# A nanobody against the acidic and hydrophobic face of an acyl carrier protein

This site on an actinomycete acyl carrier protein posed a mixed chemical problem. Exposed hydrophobic side chains on a helix lay beside an acidic loop, with further carboxylates around the rim. A binder had to cover the nonpolar surface while leaving the neighboring charges with either water or a suitable partner. Every structure here was computed, and every effect on binding was a prediction rather than a measurement.

Target sequence: MANEKPSEAEILAGLAEIVEEVAGVEADEVTADKSFVDDLDIDSLSMVEIAVQAEDRFEVKIPDNELANLKTVGDAVSYVSKNA

Starting nanobody: QVQLVESGGSLVQPGGSLRLSCAASGRTFSLADMGWFRQAPGKEREFVAAIKWSDGKTNYADSAKGRFTLSRDNTKNTVYLQMNSLKPDDTAVYYCAAAQEVYDYGRPTLKFYWGQGTQVTVSS

Predicted structure:
Amino acid sequence: MANEKPSEAEILAGLAEIVEEVAGVEADEVTADKSFVDDLDIDSLSMVEIAVQAEDRFEVKIPDNELANLKTVGDAVSYVSKNA
Amino acid sequence: QVQLVESGGSLVQPGGSLRLSCAASGRTFSLADMGWFRQAPGKEREFVAAIKWSDGKTNYADSAKGRFTLSRDNTKNTVYLQMNSLKPDDTAVYYCAAAQEVYDYGRPTLKFYWGQGTQVTVSS
């Protein structure tokens, strides 16, 4: 019996909270079209920590090789949605 | 292929200081970031600090803010973590990490590298 999957909106909101906590970017600036590195100015190693917190929060696995492919917030939302 | 070599881990008393260093060697073109994570026994690895290679901006975990300072030497591809006011809770293996922009099938992506770790022990 699986819990209901989070919606993409719920995933986005949760990721925005994590990004704000880890990287200091205001949650309301974290939108699906934004690139973590290019738009939000987040360093790549902080992305590792963001992934760790996202794994815990959404009960998914985000290996380093998959993390390297998640360029935008929307990419991350999609990945979590498909794998949660 | 980038190799990371940490040094500086030691036993210190509470309130003491240590300076960790990490040198990157090999094909170090297009480094994006370097930084540090740590892992205490029985705990998950946690982020400590990172520095962006392009502009030198730093980001620190809350546990490190005000006590640790990350700096770099661009000419040597080396970062330093100055750790002050050390507490027993800082005891961990400290791992250097780096991110490098590489091309995979013509697409820019990131490759992550990890050092072997250096032990920091804070105990009376």

Residues were numbered sequentially along each chain, without an antibody numbering scheme. In the starting model, the nanobody's Phe37, Ala50, Ala97, Phe112 and Trp114 gathered around target Leu45 and Val48. Its Lys52 and Lys57 formed salt bridges with target Asp41, while its Asp33 and Asn59 supplied hydrogen bonds. Each candidate carried one or more swaps in the nanobody and was compared with the best design so far.

## CDR loops around target Ser44

S54R/F112Y was predicted to bind more tightly than the starting design and became the best design so far. Position 54 in CDR2 made no lasting contact as either serine or arginine. In CDR3, Tyr112 kept the old phenylalanine's contacts with target Leu45, Val48 and Asp64, though not with Ser44, and framework Phe47 gained a contact with target Leu45. Tyrosine may have suited the border between nonpolar and acidic surface, or arginine may have offered long-range attraction to the acidic target. The two effects could not be separated.

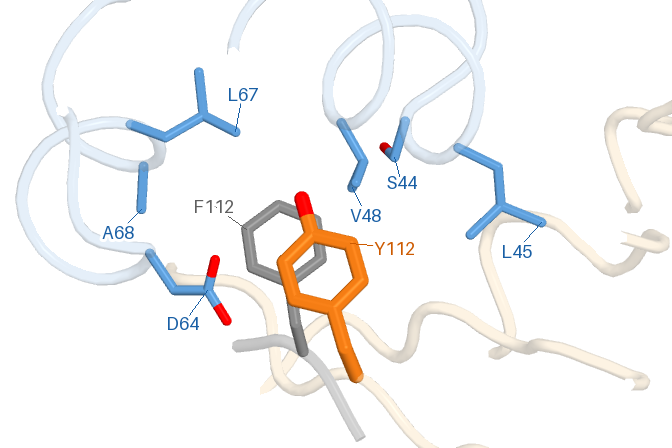
F112Y beside target Ser44, Leu45, Val48 and Asp64, with the old side chain in gray, the new one in orange and target residues in blue. Throughout, dashed lines are the polar contacts of just the one model drawn; the description keeps to bonds found in a majority of the models.

A32I was predicted to strengthen binding and was carried forward. This CDR1 residue only grazed target Ser44, whether as alanine or isoleucine, so the contacts did not explain the gain. The larger side chain may have steadied the loop that held the nanobody's Asp33.

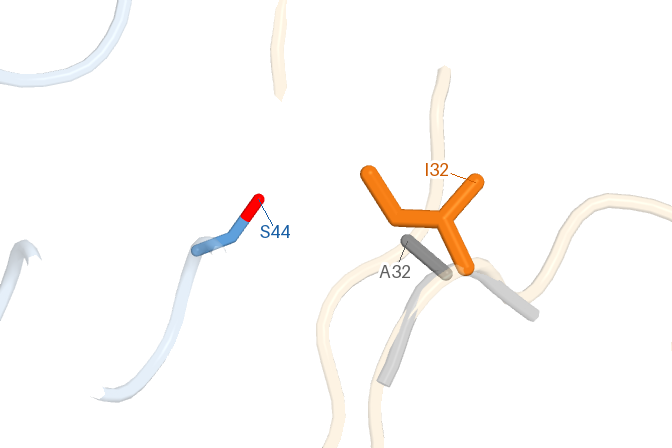
A32I near target Ser44.

## The polar contacts of CDR1 and CDR2

D33N/K52E/K57S was predicted to bind far more weakly and was set aside. No reliable complex could be modelled. The nanobody's Asp33 had hydrogen-bonded to the side chain and backbone of target Ser44, despite lying near the like-charged Asp43, and both lysines had paired with target Asp41. The swaps removed those positive charges and introduced a carboxylate facing the acidic loop. Repulsion was a plausible cause, although no single swap could be blamed.

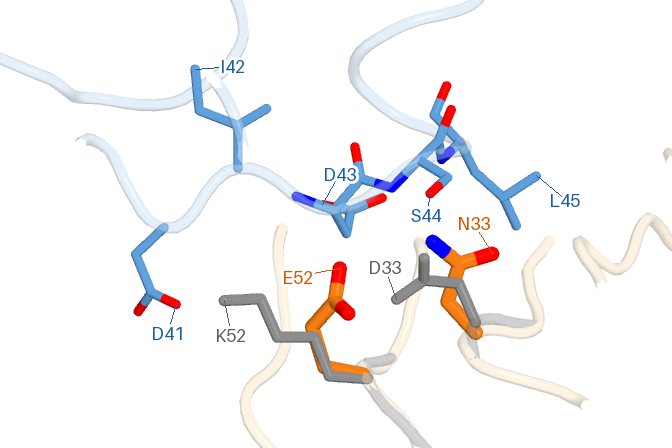
D33N and K52E, laid onto the earlier design's pose, beside target Asp41, Asp43, Ser44 and Leu45.

N59S/L110Y was also predicted to weaken binding greatly, leaving the binding mode uncertain and the best design so far unchanged. Asn59 in CDR2 had hydrogen-bonded to target Ser46 and the backbone of target Val22, a span that the shorter serine might not cover. Leu110 in CDR3 had only brushed target Ser44 and Ala68, and a tyrosine there may have been too bulky. Either swap could have been responsible.

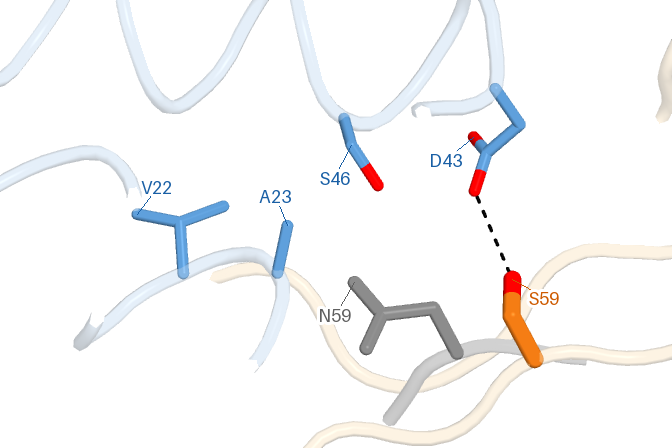
N59S near target Val22, Ala23, Asp43 and Ser46.

## The surroundings of target Ser44 and Leu45

M34R left predicted binding essentially unchanged and was not kept. Methionine and arginine alike made only marginal contact with target Leu45. The neighboring Asp33 of the nanobody moved out of range of the like-charged target Asp43 but also lost its contact with Leu45, changes that may have offset each other. Added positive charge was evidently not enough at this CDR1 position.

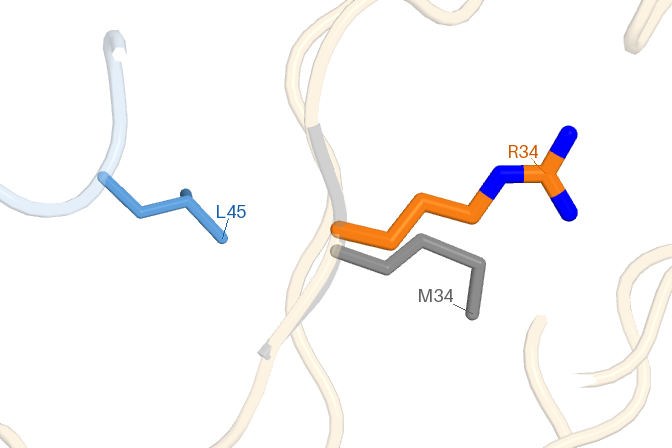
M34R near target Leu45.

R54S/Y112F, which undid the first pair of swaps, was predicted to bind more weakly, so Arg54 and Tyr112 stayed. Position 54 again had no persistent partner. Both rings at position 112 lay against target Ser44, Leu45, Val48 and Asp64 in this comparison, suggesting that the earlier difference at Ser44 was marginal. The nanobody's Lys57 gained a hydrogen bond to the backbone of target Asp41, while its Pro108 lost a backbone hydrogen bond to target Lys71. The reversal supported the pair without showing which member mattered.

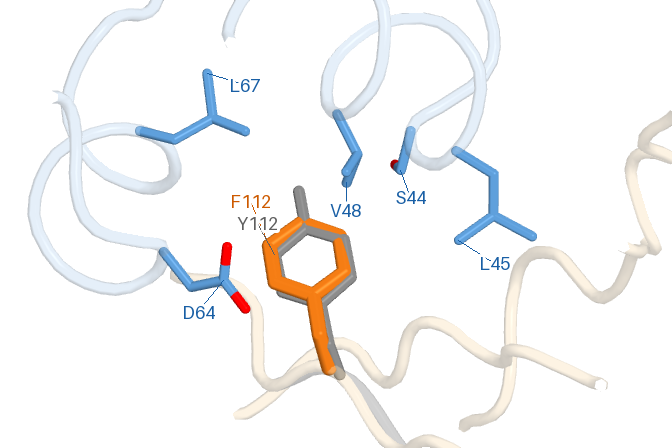
Y112F beside target Ser44, Leu45, Val48, Asp64 and Leu67.

For I32Y/D33H/L110W, the prediction was much weaker binding, with no dependable placement on the target, and the candidate was dropped. The nanobody's Ile32 and Leu110 had been at the fringe of target Ser44, and its Asp33 had hydrogen-bonded to that serine. Three rings introduced around one small residue may have crowded it, and histidine was unlikely to reproduce the geometry of the carboxylate's hydrogen bonds.

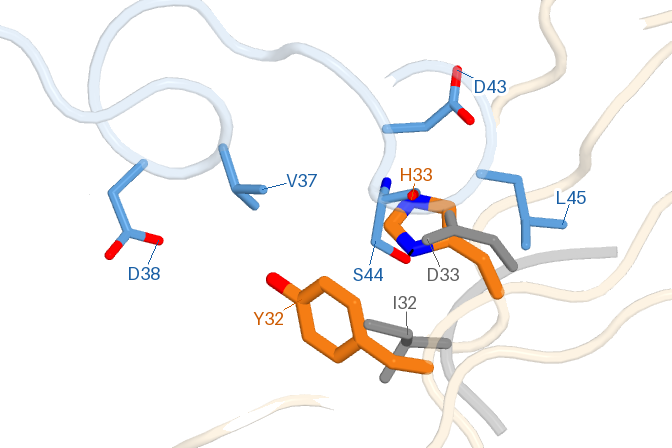
D33H and I32Y near target Val37, Asp43, Ser44 and Leu45.

A98N/L110E was predicted to bind far more weakly and was discarded, again without a credible model of the complex. Both CDR3 residues had made only light contact, Ala98 with target Leu45 and Leu110 with target Ser44 and Ala68. Asparagine may have fitted poorly in the alanine's space, and glutamate added negative charge against an acidic protein. Leu110 had now been replaced by aromatic and acidic residues, but always alongside other swaps, so its own importance remained unresolved.

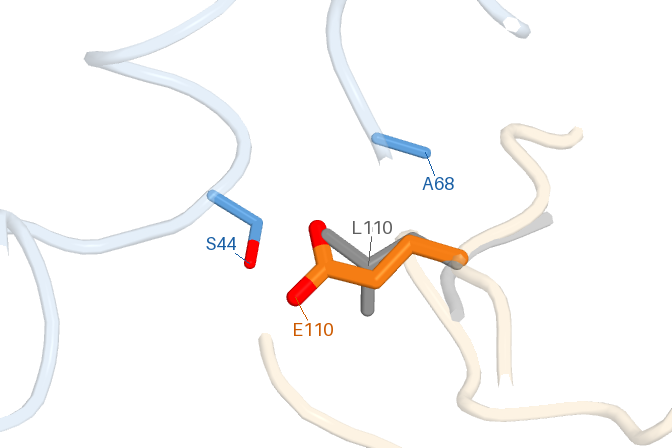
L110E, laid onto the earlier design's pose, near target Ser44 and Ala68.

## CDR2, the acidic loop and the CDR3 ring

S30N/K52R/W53L was predicted to bind more tightly and became the best design so far. Positions 30 in CDR1 and 53 in CDR2 had no regular contact with the target before or after. Arg52 preserved the salt bridge to target Asp41 but lacked the lysine's contact with Asp43. The nanobody's Lys57 now rested against Asp41 and hydrogen-bonded to its backbone, while Phe47 lost contact with target Leu45. Arginine's broad guanidinium group pairs well with carboxylates, and a better fit to the acidic loop was one possible explanation, but the gain belonged to the three swaps together.

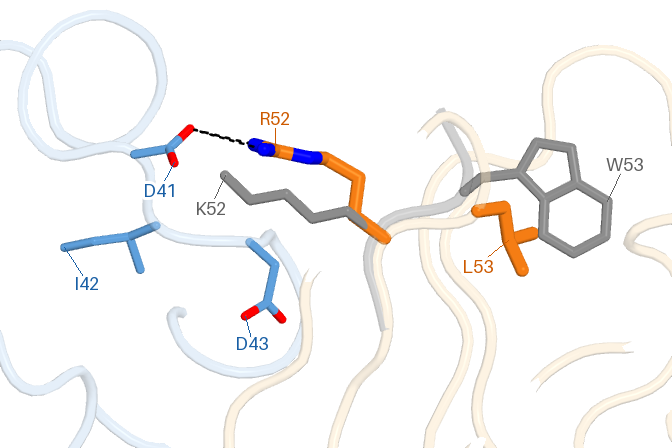
K52R and W53L beside target Asp41, Ile42 and Asp43.

L31I/Y112F was predicted to bind about as well as the best design so far and was not adopted. Position 31 in CDR1 stayed clear of the target, and Phe112 reproduced the tyrosine's contacts with target Ser44, Leu45, Val48 and Asp64. Unless the two swaps compensated for each other, the hydroxyl contributed little in this background. That hinted, without proving, that Arg54 had accounted for the earlier preference for Arg54 with Tyr112.

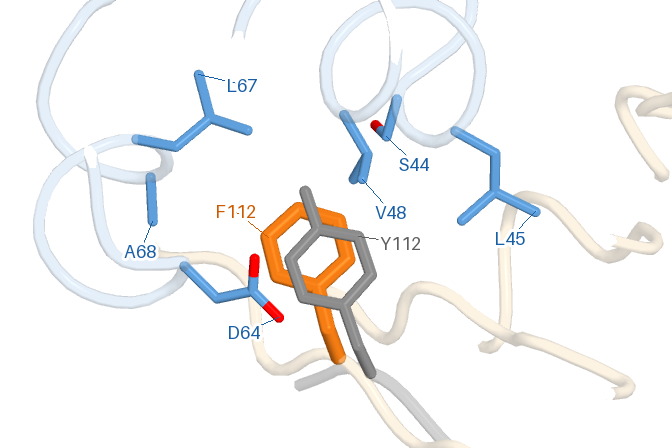
Y112F beside target Ser44, Leu45, Val48, Asp64 and Ala68.

D55T was predicted to strengthen binding and was retained. Neither residue at this CDR2 position held a steady contact, although Asp55 had been close to target Asp41 in the starting model. With threonine, the nanobody's Arg52 gained contact with target Asp43, and Phe47 returned to target Leu45. Removing a negative charge from the loop that faced these aspartates probably eased repulsion and let the neighboring residues settle closer.

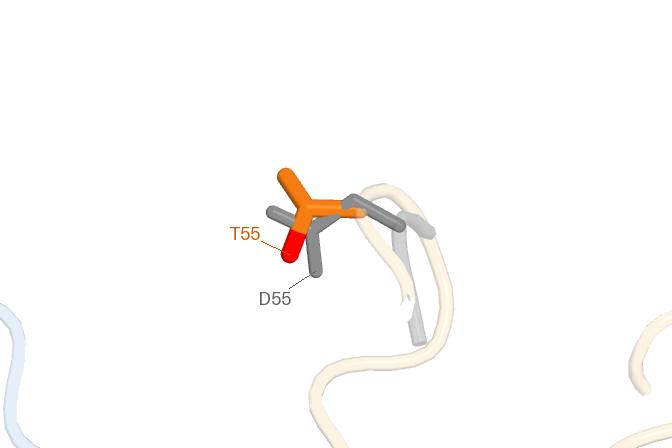
D55T, with no target residue close enough to be drawn.

## The hydrophobic patch and its polar rim

G35T was predicted to weaken binding sharply and was not taken up. Gly35, at the end of CDR1, had only just reached target Leu45, and with threonine the nanobody could not be placed with any certainty. The glycine's value may have been the space it left for the leucine, which even a modest side chain could obstruct.

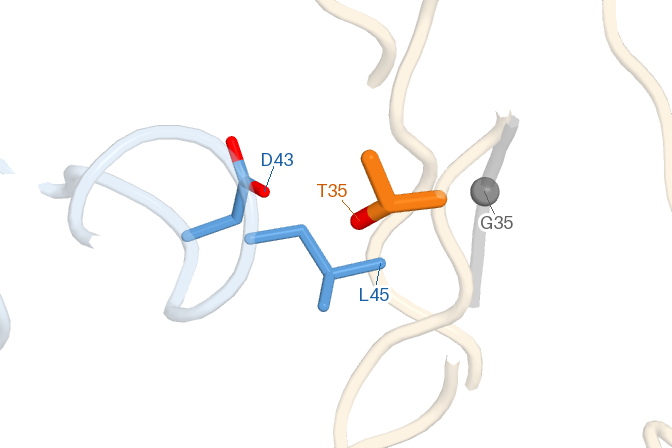
G35T, laid onto the earlier design's pose, near target Asp43 and Leu45.

D33I/R52M/Y112L was predicted to bind much more weakly, yielded no trustworthy complex and was rejected. Isoleucine could not make Asp33's side-chain hydrogen bonds to target Ser44, and methionine could not replace Arg52's salt bridge to target Asp41. Leucine offered less surface than Tyr112 had spread over target Leu45 and Val48. The individual costs were unknown, but making all three positions aliphatic appeared to suit this partly polar site poorly.

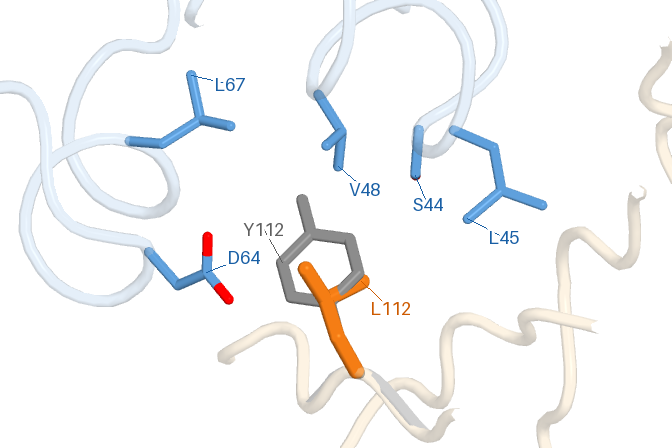
Y112L, laid onto the earlier design's pose, beside target Ser44, Leu45, Val48 and Asp64.

With G35V, predicted binding was again far weaker, and Gly35 was kept. The slight contact with target Leu45 gave way to an unresolved binding mode. Valine has nearly the shape of threonine but is nonpolar, so their shared outcome pointed to bulk or beta-branching, more than polarity, as the problem.

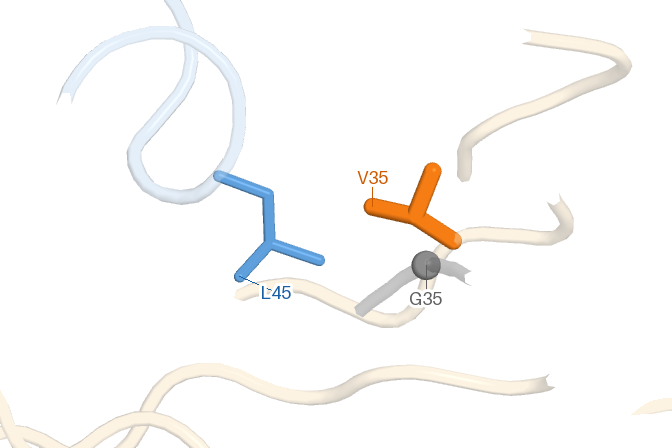
G35V near target Leu45.

N59W was predicted to bind far more weakly and did not displace the best design so far. Tryptophan gave up the asparagine's hydrogen bonds to target Val22 and Ser46, instead lying against target Asp43 and hydrogen-bonding to the backbone of Asp41. The nanobody's Tyr112 also gained a hydrogen bond to the backbone of target Ser44. However, Arg52 lost both its salt bridge to Asp41 and its contact with Asp43, and Lys57 lost its hydrogen bond to the Asp41 backbone. The large ring seemed to have made its new contacts at the expense of a more valuable polar network.

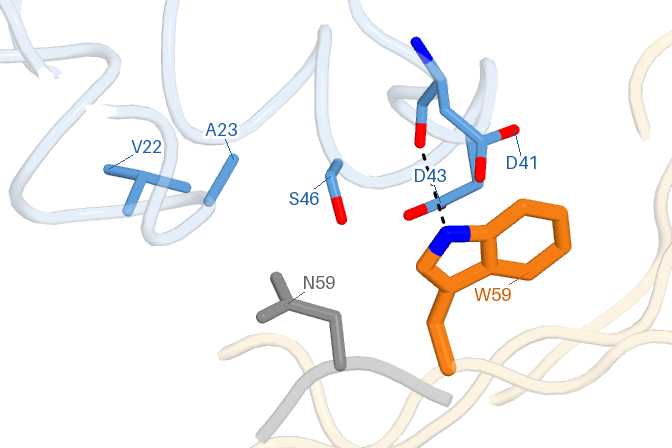
N59W near target Val22, Asp41, Asp43 and Ser46.

Y112R was predicted to weaken binding greatly and was not carried forward. Tyr112 had covered target Ser44, Leu45, Val48 and Asp64, whereas the arginine variant had no well-defined position on the target. Although Asp64 was a possible charge partner, a flexible cation was presumably a poor substitute for a flat ring over the hydrophobic patch.

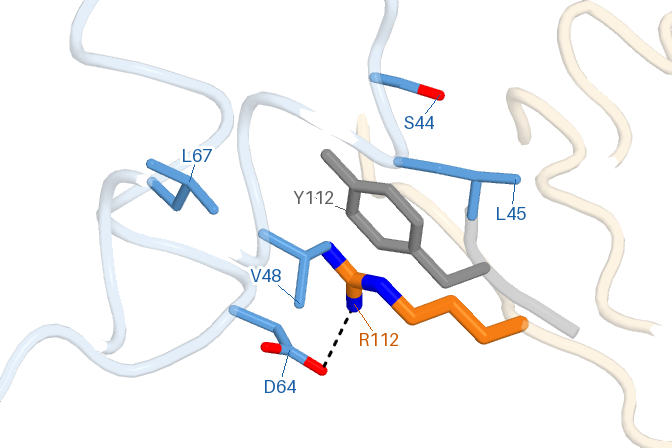
Y112R beside target Leu45, Val48, Asp64 and Leu67.

## The resulting complex

The best design overall carried S30N/A32I/K52R/W53L/S54R/D55T/F112Y. It was predicted to bind far more tightly than the starting nanobody, and its interface was modelled with confidence.

Final nanobody: QVQLVESGGSLVQPGGSLRLSCAASGRTFNLIDMGWFRQAPGKEREFVAAIRLRTGKTNYADSAKGRFTLSRDNTKNTVYLQMNSLKPDDTAVYYCAAAQEVYDYGRPTLKYYWGQGTQVTVSS

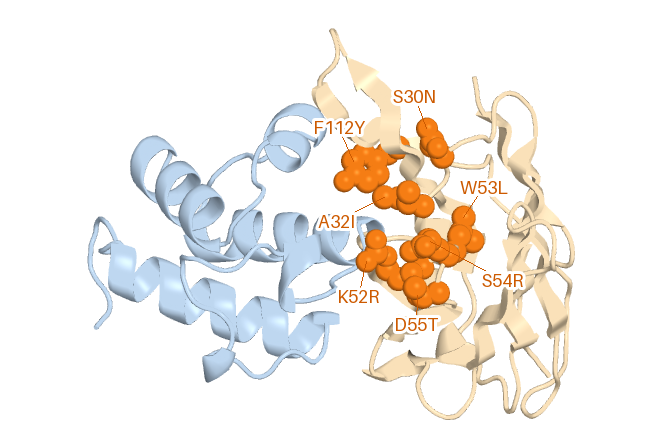
The whole final complex, with the target in pale blue, the nanobody in pale orange and side chains that differ from the start as orange spheres.

## What the target asked of a binder

The predictions favored a nonpolar enclosure for target Leu45 and Val48, formed by the nanobody's Phe37, Phe47, Ala50, Ala97 and Trp114 and by an aromatic ring at position 112, either tyrosine or phenylalanine. Apart from position 112, these residues were never varied, so their role rested on the modelled contacts. Glycine was preferred at position 35, apparently to leave room.

At the acidic loop, the predictions favored positive side chains at nanobody positions 52 and 57 facing target Asp41, with neutral threonine in place of aspartate at position 55. They also favored keeping Asp33 for hydrogen bonds to target Ser44, although it was never changed alone, and Asn59 for hydrogen bonds to target Val22 and Ser46. Isoleucine was preferred to alanine at position 32, despite little direct contact.

The predictions argued against beta-branched residues at position 35, tryptophan at 59, arginine at 112, and combinations that removed the salt bridges or crowded target Ser44. Positive charge appeared useful on the CDR2 side facing the acidic loop, while the hydrophobic patch called for a close, nonpolar fit.